# Mutating an antibody against a putative bacterial pterin-4-alpha-carbinolamine dehydratase

The starting design was an antibody Fv whose loops sat across an acidic helix of its target, a putative pterin-4-alpha-carbinolamine dehydratase from bacteria. Nothing here was measured: the structures were predicted, and each mutation's effect was inferred from how the model scored the interface.

Target: MQCNLASKECIPCKGDVPPLAEKELADLLENLGNSWEVAEGKKLTKEYKFGNFREALAFTNRVGELAESQGHHPEIHLAWGRVKLVIRTHKIDGLTESDFILAAKADQLPR

Starting design: VH: EVKLLESGGGLVKPGGSLKLSCTASGITIRNSGMSWVRQIPEKRLEWVASIYFTGGTYYPDSVAGRFTISRDNVRNILYLQMSSLRSEDTALYYCARGIRLEYWGQGTLVTVSS VL: DIVMTQAAFSNPVTLGTSASISCRSTKSLLSSFGIQLLYWYLQKPGQSPQLLIYQVVNRASGVPNRFSSSGSGTDFTLRISRVEAEDVGVYYCAQRLDGRYTFGGGTKLEIK

Computed backbone of the complex, before any changes:
């Protein structure tokens, strides 16, 4: 069976999980794809574009509901015609697999 | 359309140095993995350098200490600085974009011969 | 280093039939995240390599669905259904488990 990030569930960070190493980040980023980037080695980012503010706001709300359901919360930067997501694991000042899982699920949301 | 164009290959004597360039167009190399892979015609492909989106660099033992990968994210150019060249470094050098090596250039030939 | 082994030639195939190309590694290619870090490339005569399949099961953009790959651990197979004349070339498997790429020696697809 093929591994699919979007089918996994975010696991609450227990504080003892080490941040992903550079090669682990590369493996997960390759699997995730879809124009996601790793910034500063600590943040997973993507900007979505929309035709107007109403569409961007609707997507923002869907991301918000997803974040609540997963117990894992991004920064959501809403502006006219665009939404930027910034995902990281605050407790470890870095990235975990759950950050990539949330990103993959966000990519499946209706725009 | 993505294009990668290598340049800087040529004839060099053993012990010499050479700097290869790879100019990317249609895609940025910022925050991307980039690699150099070489091939003696109709022979095995051999990875020789990678730079990760975080800036980390990696090399096989065969070139470690002699080759340096770097990039200029503003000019969108990848480099390979080669020093202490040996005859076994003779090959066609490709640059490739992405961790999965999704885009390849046409290659630039390096010949190390006295 | 992880050694990737392929036969130098496939069994010759008739156009329109299926071909299989095997690849073996000296170490399991399964990452701690359940991702098999095995890749297939095609080098057509006079051309640069091109990515066909990444992480065993994913076709690269523009690759027809008659190309597929299977396997796990140390044994992998590329399958080409309905082989076409344009499929001629050398097929390389490769791995990058520890961020260090190694390539198989390549398998030349032969058509009867």
């Amino acid at each position: 069976m093929q591994c699919n990030l979007a089918s996994k569930e975010c696991i609450p960070c227990k504080g003892d999980v080490p941040p992903l190493a550079e090669k682990e980040l590369a493996d997960l980023l390759e699997n995730l794809g879809n124009s996601w980037e790793v910034a500063e080695g600590k943040k997973l980012t993507k900007e979505y574009k929309f035709g107007n503010f109403r569409e961007a706001l609707a997507f923002t709300n869907r991301v918000g509901e997803l974040a609540e359901s997963q117990g894992h919360h991004p920064e959501i930067h809403l502006a006219w015609g665009r939404v930027k997501l910034v995902i990281r694991t605050h407790k470890i000042d870095g990235l975990t697999e759950s950050d990539f899982i949330l990103a993959a699920k966000a990519d499946q949301l209706p725009r | 359309e993505v294009k990668l164009l290598e340049s800087g290959g040529g004839l060099v004597k053993p012990g010499g140095s050479l700097k290869l360039s790879c100019t990317a167009s249609g895609i940025t190399i910022r925050n991307s993995g980039m690699s150099w892979v070489r091939q003696i015609p109709e022979k095995r492909l051999e990875w020789v350098a990678s730079i990760y989106f975080t800036g980390g660099t990696y090399y096989p033992d065969s070139v470690a200490g002699r080759f340096t990968i770097s990039r200029d994210n503003v000019r969108n150019i990848l480099y390979l600085q080669m020093s202490s060249l040996r005859s076994e470094d003779t090959a066609l050098y490709y640059c490739a974009r992405g961790i999965r090596l999704e885009y390849w250039g046409q290659g630039t030939l390096v010949t190390v011969s006295s | 280093d992880i050694v990737m082994t392929q036969a130098a030639f496939s069994n010759p195939v008739t156009l329109g039939t299926s071909a299989s190309i095997s690849c073996r590694s000296t170490k399991s290619l399964l990452s701690s995240f359940g991702i098999q870090l095995l890749y297939w490339y095609l080098q057509k005569p006079g051309q640069s390599p091109q990515l066909l399949i990444y992480q065993v099961v994913n076709r690269a953009s523009g690759v027809p669905n008659r190309f597929s790959s299977s396997g796990s651990g140390t044994d992998f197979t590329l399958r080409i259904s309905r082989v076409e004349a344009e499929d001629v070339g050398v097929y390389y498997c490769a791995q990058r488990l520890d961020g260090r790429y190694t390539f198989g020696g390549g398998t030349k697809l032969e058509i009867k």

Numbering runs sequentially along each chain. Heavy-chain CDR-H2 surrounded target Glu22 and laid its Phe53 on a hydrophobic patch. Further along the helix, heavy-chain Arg100 and light-chain Tyr39, Gln55 and Arg96 converged on target Glu30. Each round was compared with the parent, the best design up to that point.

## Round 1: heavy-chain p.Tyr52His

This mutation was predicted to weaken binding greatly. The CDR-H2 tyrosine had rested against target Glu22, Lys23 and Ala26. The variant could not be placed reliably, but a smaller, more polar ring may cover that surface poorly.

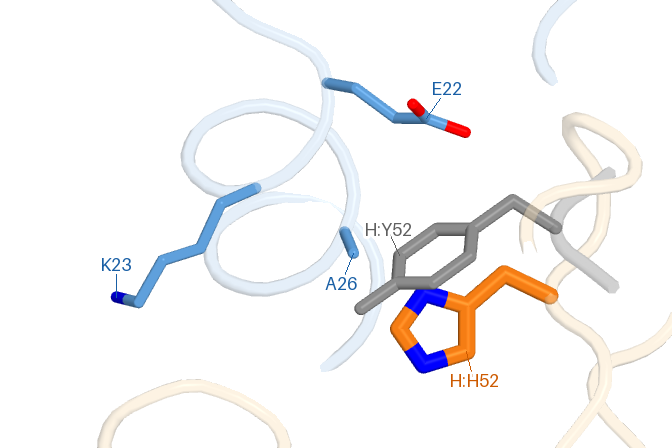
Heavy-chain p.Tyr52His, with the old side chain gray, the new one orange, and target Glu22, Lys23 and Ala26 blue. Each close-up shows one of several predicted models, with close polar atoms joined by dashes; the text counts only contacts that most of the models share.

## Round 2: heavy-chain p.Gly56Asp + p.Tyr58Ser + light-chain p.Ser31Pro

Predicted binding was much weaker, with no trustworthy structure. In CDR-H2, Gly56 and Tyr58 had both hydrogen-bonded to target Glu22, while CDR-L1 Ser31 only grazed target Asp27. Losing the aromatic ring may have hurt, although the three effects could not be separated.

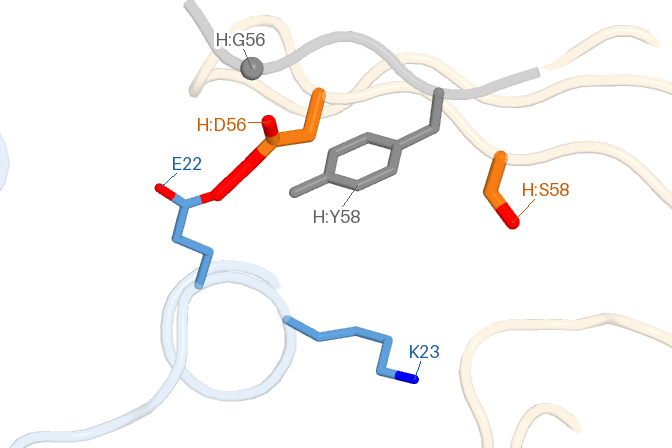
Heavy-chain p.Gly56Asp + p.Tyr58Ser beside target Glu22 and Lys23.

## Round 3: heavy-chain p.Tyr58Leu

Leucine here was far inferior by the score. Tyrosine had lain against target Glu22 and Lys23 and hydrogen-bonded to the former. The new pose was uncertain, but leucine probably lacked the reach and flat face to substitute.

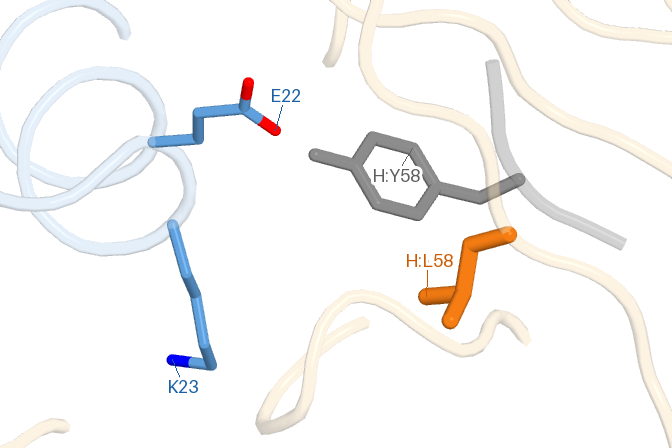
Heavy-chain p.Tyr58Leu beside target Glu22 and Lys23.

## Round 4: light-chain p.Arg96Gln

This CDR-L3 mutation was expected to reduce affinity sharply. Arginine had formed salt bridges with target Asp27 and Glu30, which neutral glutamine cannot do. That loss is the likely cause, though no dependable complex emerged.

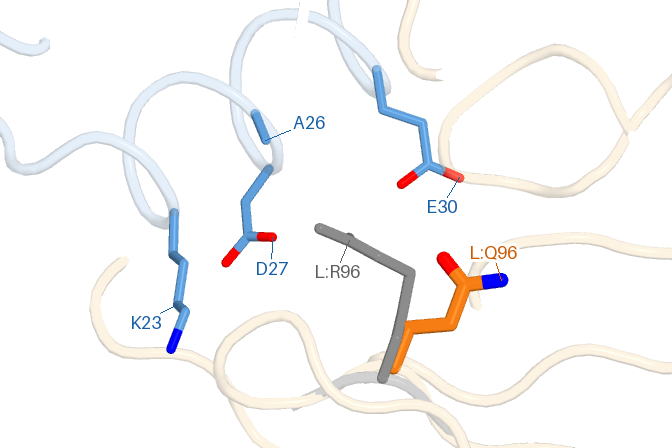
Light-chain p.Arg96Gln, overlaid on the parent's pose, with target Lys23, Ala26, Asp27 and Glu30.

## Round 5: heavy-chain p.Phe53Leu + light-chain p.Gly99Tyr

The pair was predicted to weaken binding, and its placement was unclear. Heavy-chain Phe53 had covered target Leu25, Ala26, Leu29 and Val38, while CDR-L3 Gly99 just brushed target Lys23. Leucine may have underfilled the patch, or tyrosine may have crowded the helix.

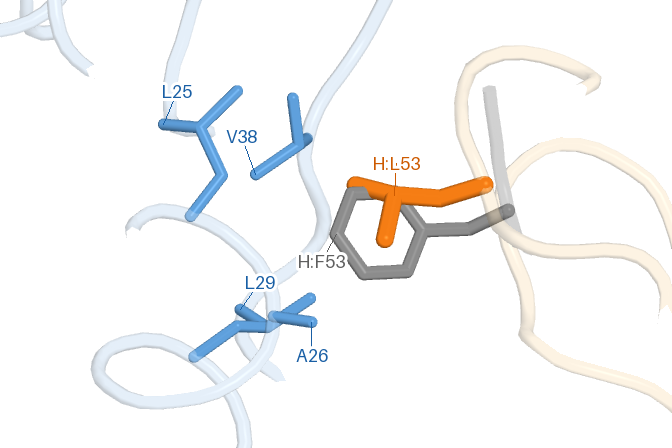
Heavy-chain p.Phe53Leu with target Leu25, Ala26, Leu29 and Val38.

## Round 6: heavy-chain p.Thr54Leu

This mutation was predicted to strengthen binding and was carried forward. The CDR-H2 threonine had hydrogen-bonded to target Glu22. Leucine held that glutamate through its backbone and also reached target Gly41, while neighboring heavy-chain Gly55 added another backbone bond to it. These gains apparently outweighed the loss of heavy-chain Tyr58's hydrogen bond.

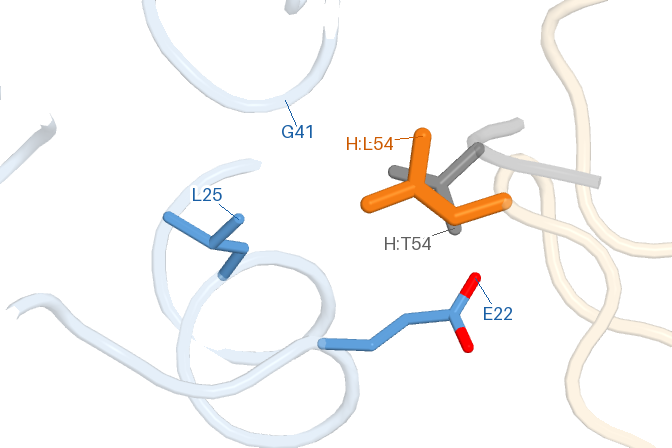
Heavy-chain p.Thr54Leu with target Glu22, Leu25 and Gly41.

## Round 7: light-chain p.Phe33Tyr

Tyrosine was inferior to the new parent by the score. The CDR-L1 phenylalanine had touched target Leu20, Glu24, Leu28 and Glu97, with a backbone bond to Lys8. Of these, tyrosine kept only Glu24 and Leu28, suggesting that its hydroxyl displaced the ring.

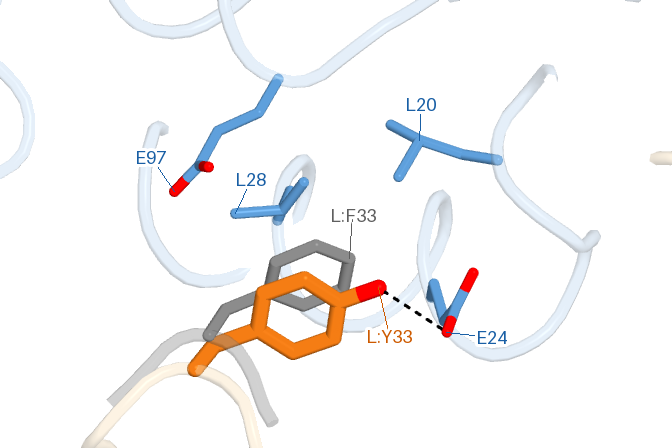
Light-chain p.Phe33Tyr among target Leu20, Glu24, Leu28 and Glu97.

## Round 8: light-chain p.Asp98Tyr + p.Gly99Leu

Together these were expected to enhance affinity, and both joined the parent. The two CDR-L3 positions had scarcely reached target Lys23. Now both pressed against it, and the leucine also met target Glu22. Covering the carbon stems of these charged residues plausibly helped, though neither mutation was tested alone.

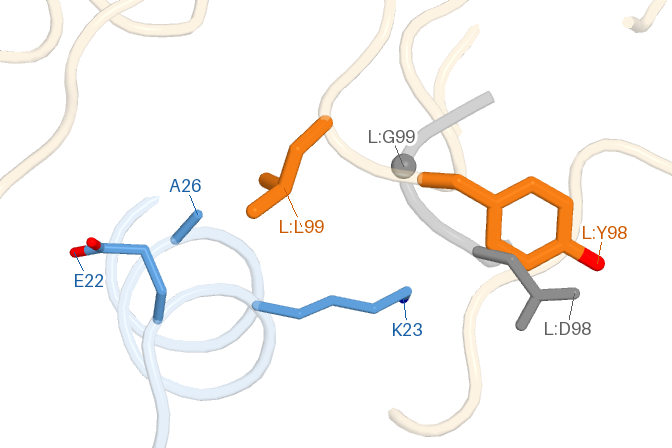
Light-chain p.Asp98Tyr + p.Gly99Leu near target Glu22, Lys23 and Ala26.

## Round 9: heavy-chain p.Phe53Ser + light-chain p.Leu99Lys

Predicted binding was far weaker, and the model found no convincing arrangement. Serine removed the ring from the hydrophobic patch around target Leu25, while lysine introduced a positive charge where leucine had touched target Lys23. Either could have been costly.

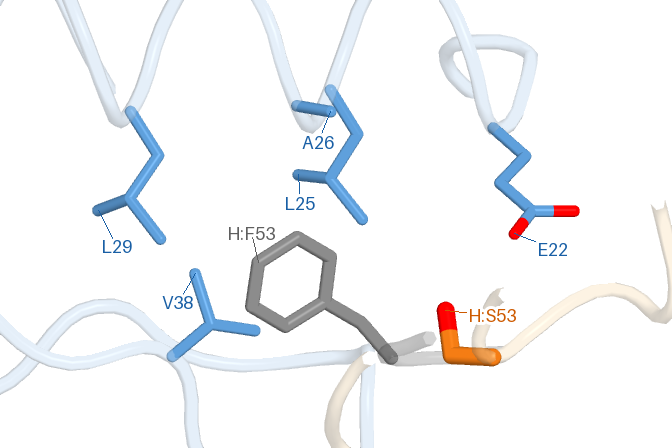
Heavy-chain p.Phe53Ser with target Glu22, Leu25, Ala26, Leu29 and Val38.

## Round 10: heavy-chain p.Arg100His + light-chain p.Tyr54Lys + p.Gln55Leu

Predicted binding was about the same, so the parent stayed. In CDR-H3, histidine gave up arginine's salt bridge to target Glu30 but still hydrogen-bonded to it. The CDR-L2 leucine kept contact there without glutamine's hydrogen bonds, and framework position 54 remained peripheral. That salt bridge therefore seemed dispensable in this combination.

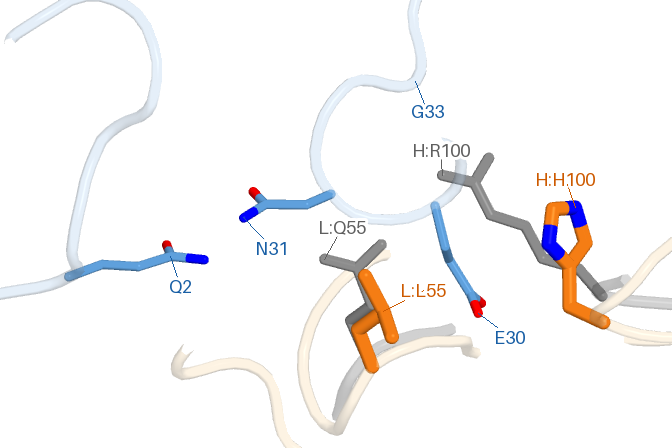
Heavy-chain p.Arg100His + light-chain p.Gln55Leu near target Gln2, Glu30 and Asn31.

## Round 11: heavy-chain p.Tyr52Phe + p.Ile99Trp + light-chain p.Phe33Tyr

This trio was far inferior by the score. Heavy-chain Phe52 still met target Glu22, and light-chain Tyr33 added a backbone bond to target Asn31. However, the CDR-H3 tryptophan lost isoleucine's contact with target Glu30, and heavy-chain Phe53 lost target Ala26 and Leu29. The bulky tryptophan, touching those same two residues, may have pushed it aside.

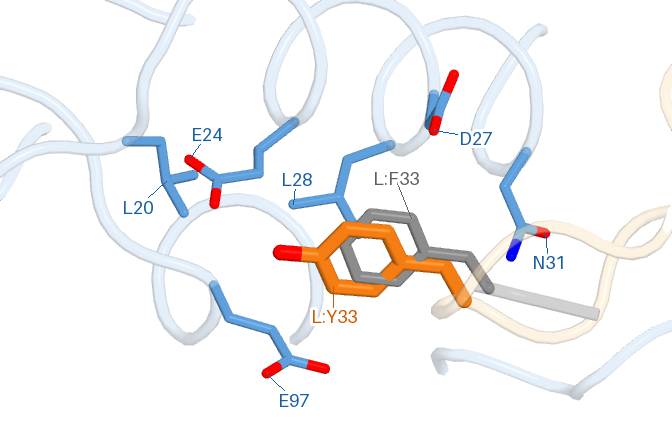
Light-chain p.Phe33Tyr with target Glu24, Asp27, Leu28 and Asn31.

## Round 12: light-chain p.Gln55Asn + p.Tyr98Glu

Expected affinity hardly changed, and neither mutation was kept. The shorter asparagine retained a hydrogen bond to target Glu30 but lost target Gln2. Glutamate lay against target Lys23 as tyrosine had, suggesting that this spot did not require a ring.

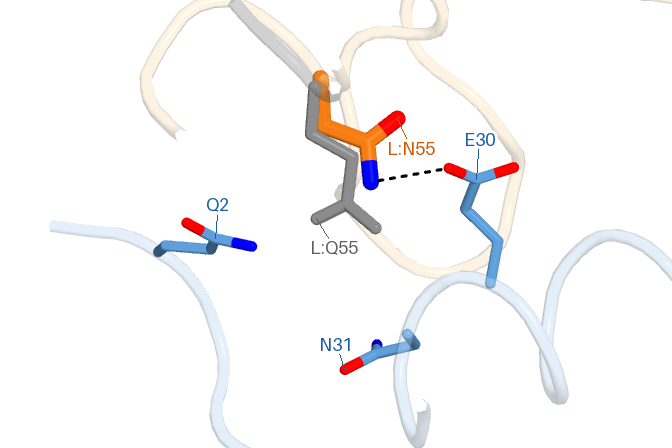
Light-chain p.Gln55Asn near target Gln2, Glu30 and Asn31.

## Round 13: heavy-chain p.Gly55Glu + light-chain p.Ile35Tyr + p.Arg96Gly

These mutations were predicted to weaken binding severely. The CDR-H2 glutamate only skimmed target Glu22, and the CDR-L1 tyrosine traded contacts with target Gln2 and Glu30 for a hydrogen bond to target Asn31. Glycine erased the salt bridges to target Asp27 and Glu30, the likeliest problem given round 4.

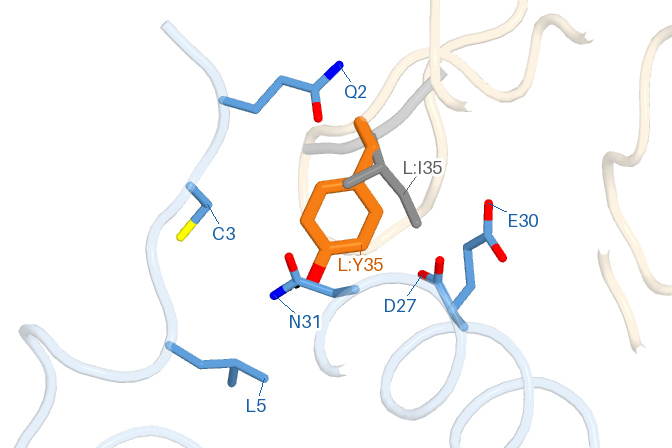
Light-chain p.Ile35Tyr with target Gln2, Asp27, Glu30 and Asn31.

## Round 14: heavy-chain p.Ser32His + p.Gly56Glu + light-chain p.Phe33Tyr

Predicted binding was stronger, and all three mutations entered the parent. In CDR-H1, histidine reached and hydrogen-bonded to target Glu37, where serine had made no lasting contact. Heavy-chain Glu56 kept its backbone bond to target Glu22 and added packing despite their like charges. Light-chain Tyr33 retained phenylalanine's contacts. The histidine offers an appealing explanation, but it was never isolated.

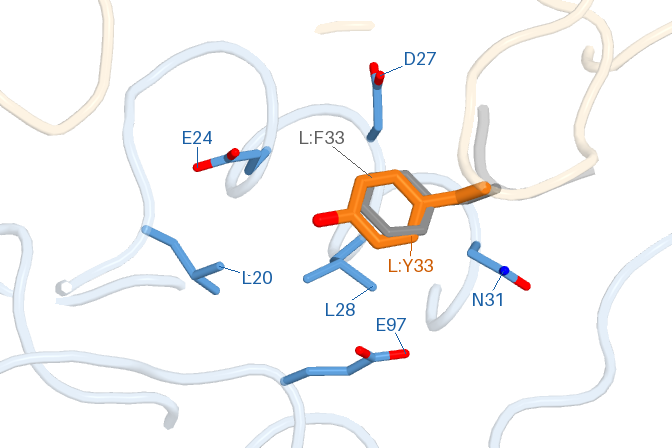
Light-chain p.Phe33Tyr beside target Glu24, Asp27 and Leu28.

## Round 15: heavy-chain p.Glu56Phe + light-chain p.Gly34Asn + p.Leu99Phe

The combination was expected to reduce affinity greatly. Heavy-chain positions 55 and 56 both lost their backbone bonds to target Glu22, and light-chain Phe99 exchanged that residue for target Ala26. The CDR-L1 asparagine settled against target Cys3. A looser hold on the glutamate may explain the drop, even though heavy-chain Tyr58 regained its bond there.

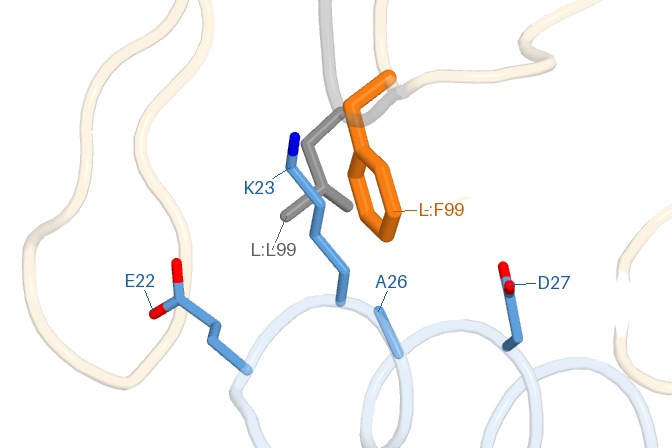
Light-chain p.Leu99Phe with target Glu22, Lys23, Ala26 and Asp27.

## Round 16: heavy-chain p.Ile99Gly + light-chain p.Tyr33Arg + p.Gly34Asp

By the score, this variant was inferior. The arginine formed salt bridges with target Glu24 and Glu97, while the aspartate found no stable partner. Glycine surrendered isoleucine's packing against target Ala26, Leu29 and Glu30, perhaps costing more than the new charge pairs returned.

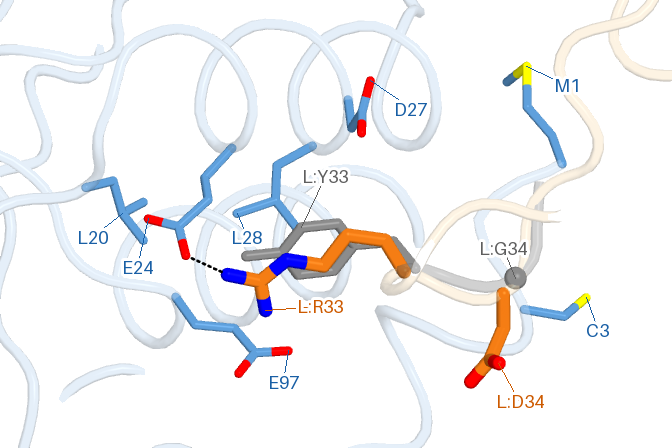
Light-chain p.Tyr33Arg + p.Gly34Asp near target Cys3, Glu24, Asp27, Leu28 and Glu97.

## Round 17: light-chain p.Ile35Thr

Threonine left predicted binding essentially unchanged and was not adopted. Isoleucine had touched target Gln2, Asp27, Glu30 and Asn31, whereas threonine hydrogen-bonded to the last of these. Light-chain Tyr33 also gained backbone bonds, so polar contacts may have offset the lost packing.

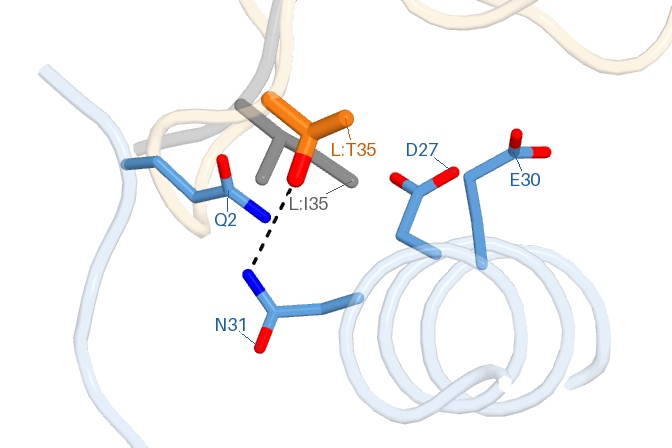
Light-chain p.Ile35Thr with target Gln2, Asp27, Glu30 and Asn31.

## The final design

The best design came from round 14 and was far superior to the start by the score, with a confidently predicted interface. It carried heavy-chain p.Ser32His + p.Thr54Leu + p.Gly56Glu and light-chain p.Phe33Tyr + p.Asp98Tyr + p.Gly99Leu.

Final design: VH: EVKLLESGGGLVKPGGSLKLSCTASGITIRNHGMSWVRQIPEKRLEWVASIYFLGETYYPDSVAGRFTISRDNVRNILYLQMSSLRSEDTALYYCARGIRLEYWGQGTLVTVSS VL: DIVMTQAAFSNPVTLGTSASISCRSTKSLLSSYGIQLLYWYLQKPGQSPQLLIYQVVNRASGVPNRFSSSGSGTDFTLRISRVEAEDVGVYYCAQRLYLRYTFGGGTKLEIK

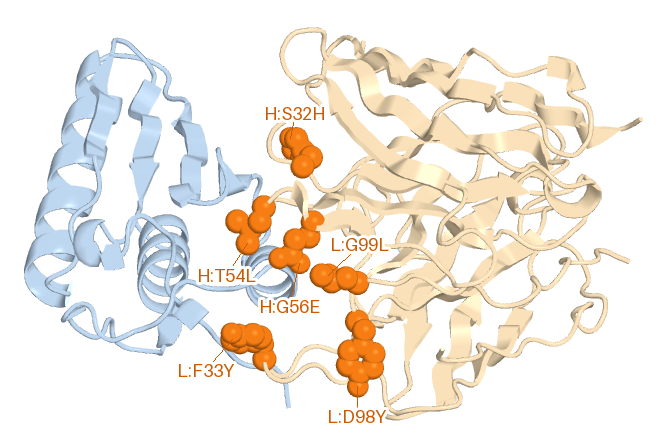
The final complex, with the target pale blue, the binder pale orange and the mutated side chains as orange spheres.

## What this target wants

The predictions favor a positive charge facing target Asp27 and Glu30, supplied by light-chain Arg96, and hydrophobic cover around target Ala26 and Leu29 from heavy-chain Phe53 and Ile99. Around target Glu22 and Lys23, they favor heavy-chain Tyr52, Leu54 and Tyr58, along with hydrogen bonds from the CDR-H2 backbone. Light-chain Leu99 and heavy-chain His32 extended the interface, although each arrived with other mutations. Light-chain positions 35, 55 and 98 and heavy-chain position 100 tolerated some alternatives.

The same predictions argue against removing light-chain Arg96 or shrinking the CDR-H2 aromatics and, less certainly, against glycine or tryptophan at heavy-chain position 99. Light-chain Tyr33 also calls for caution: it was part of the best design, yet on its own it was predicted to weaken binding.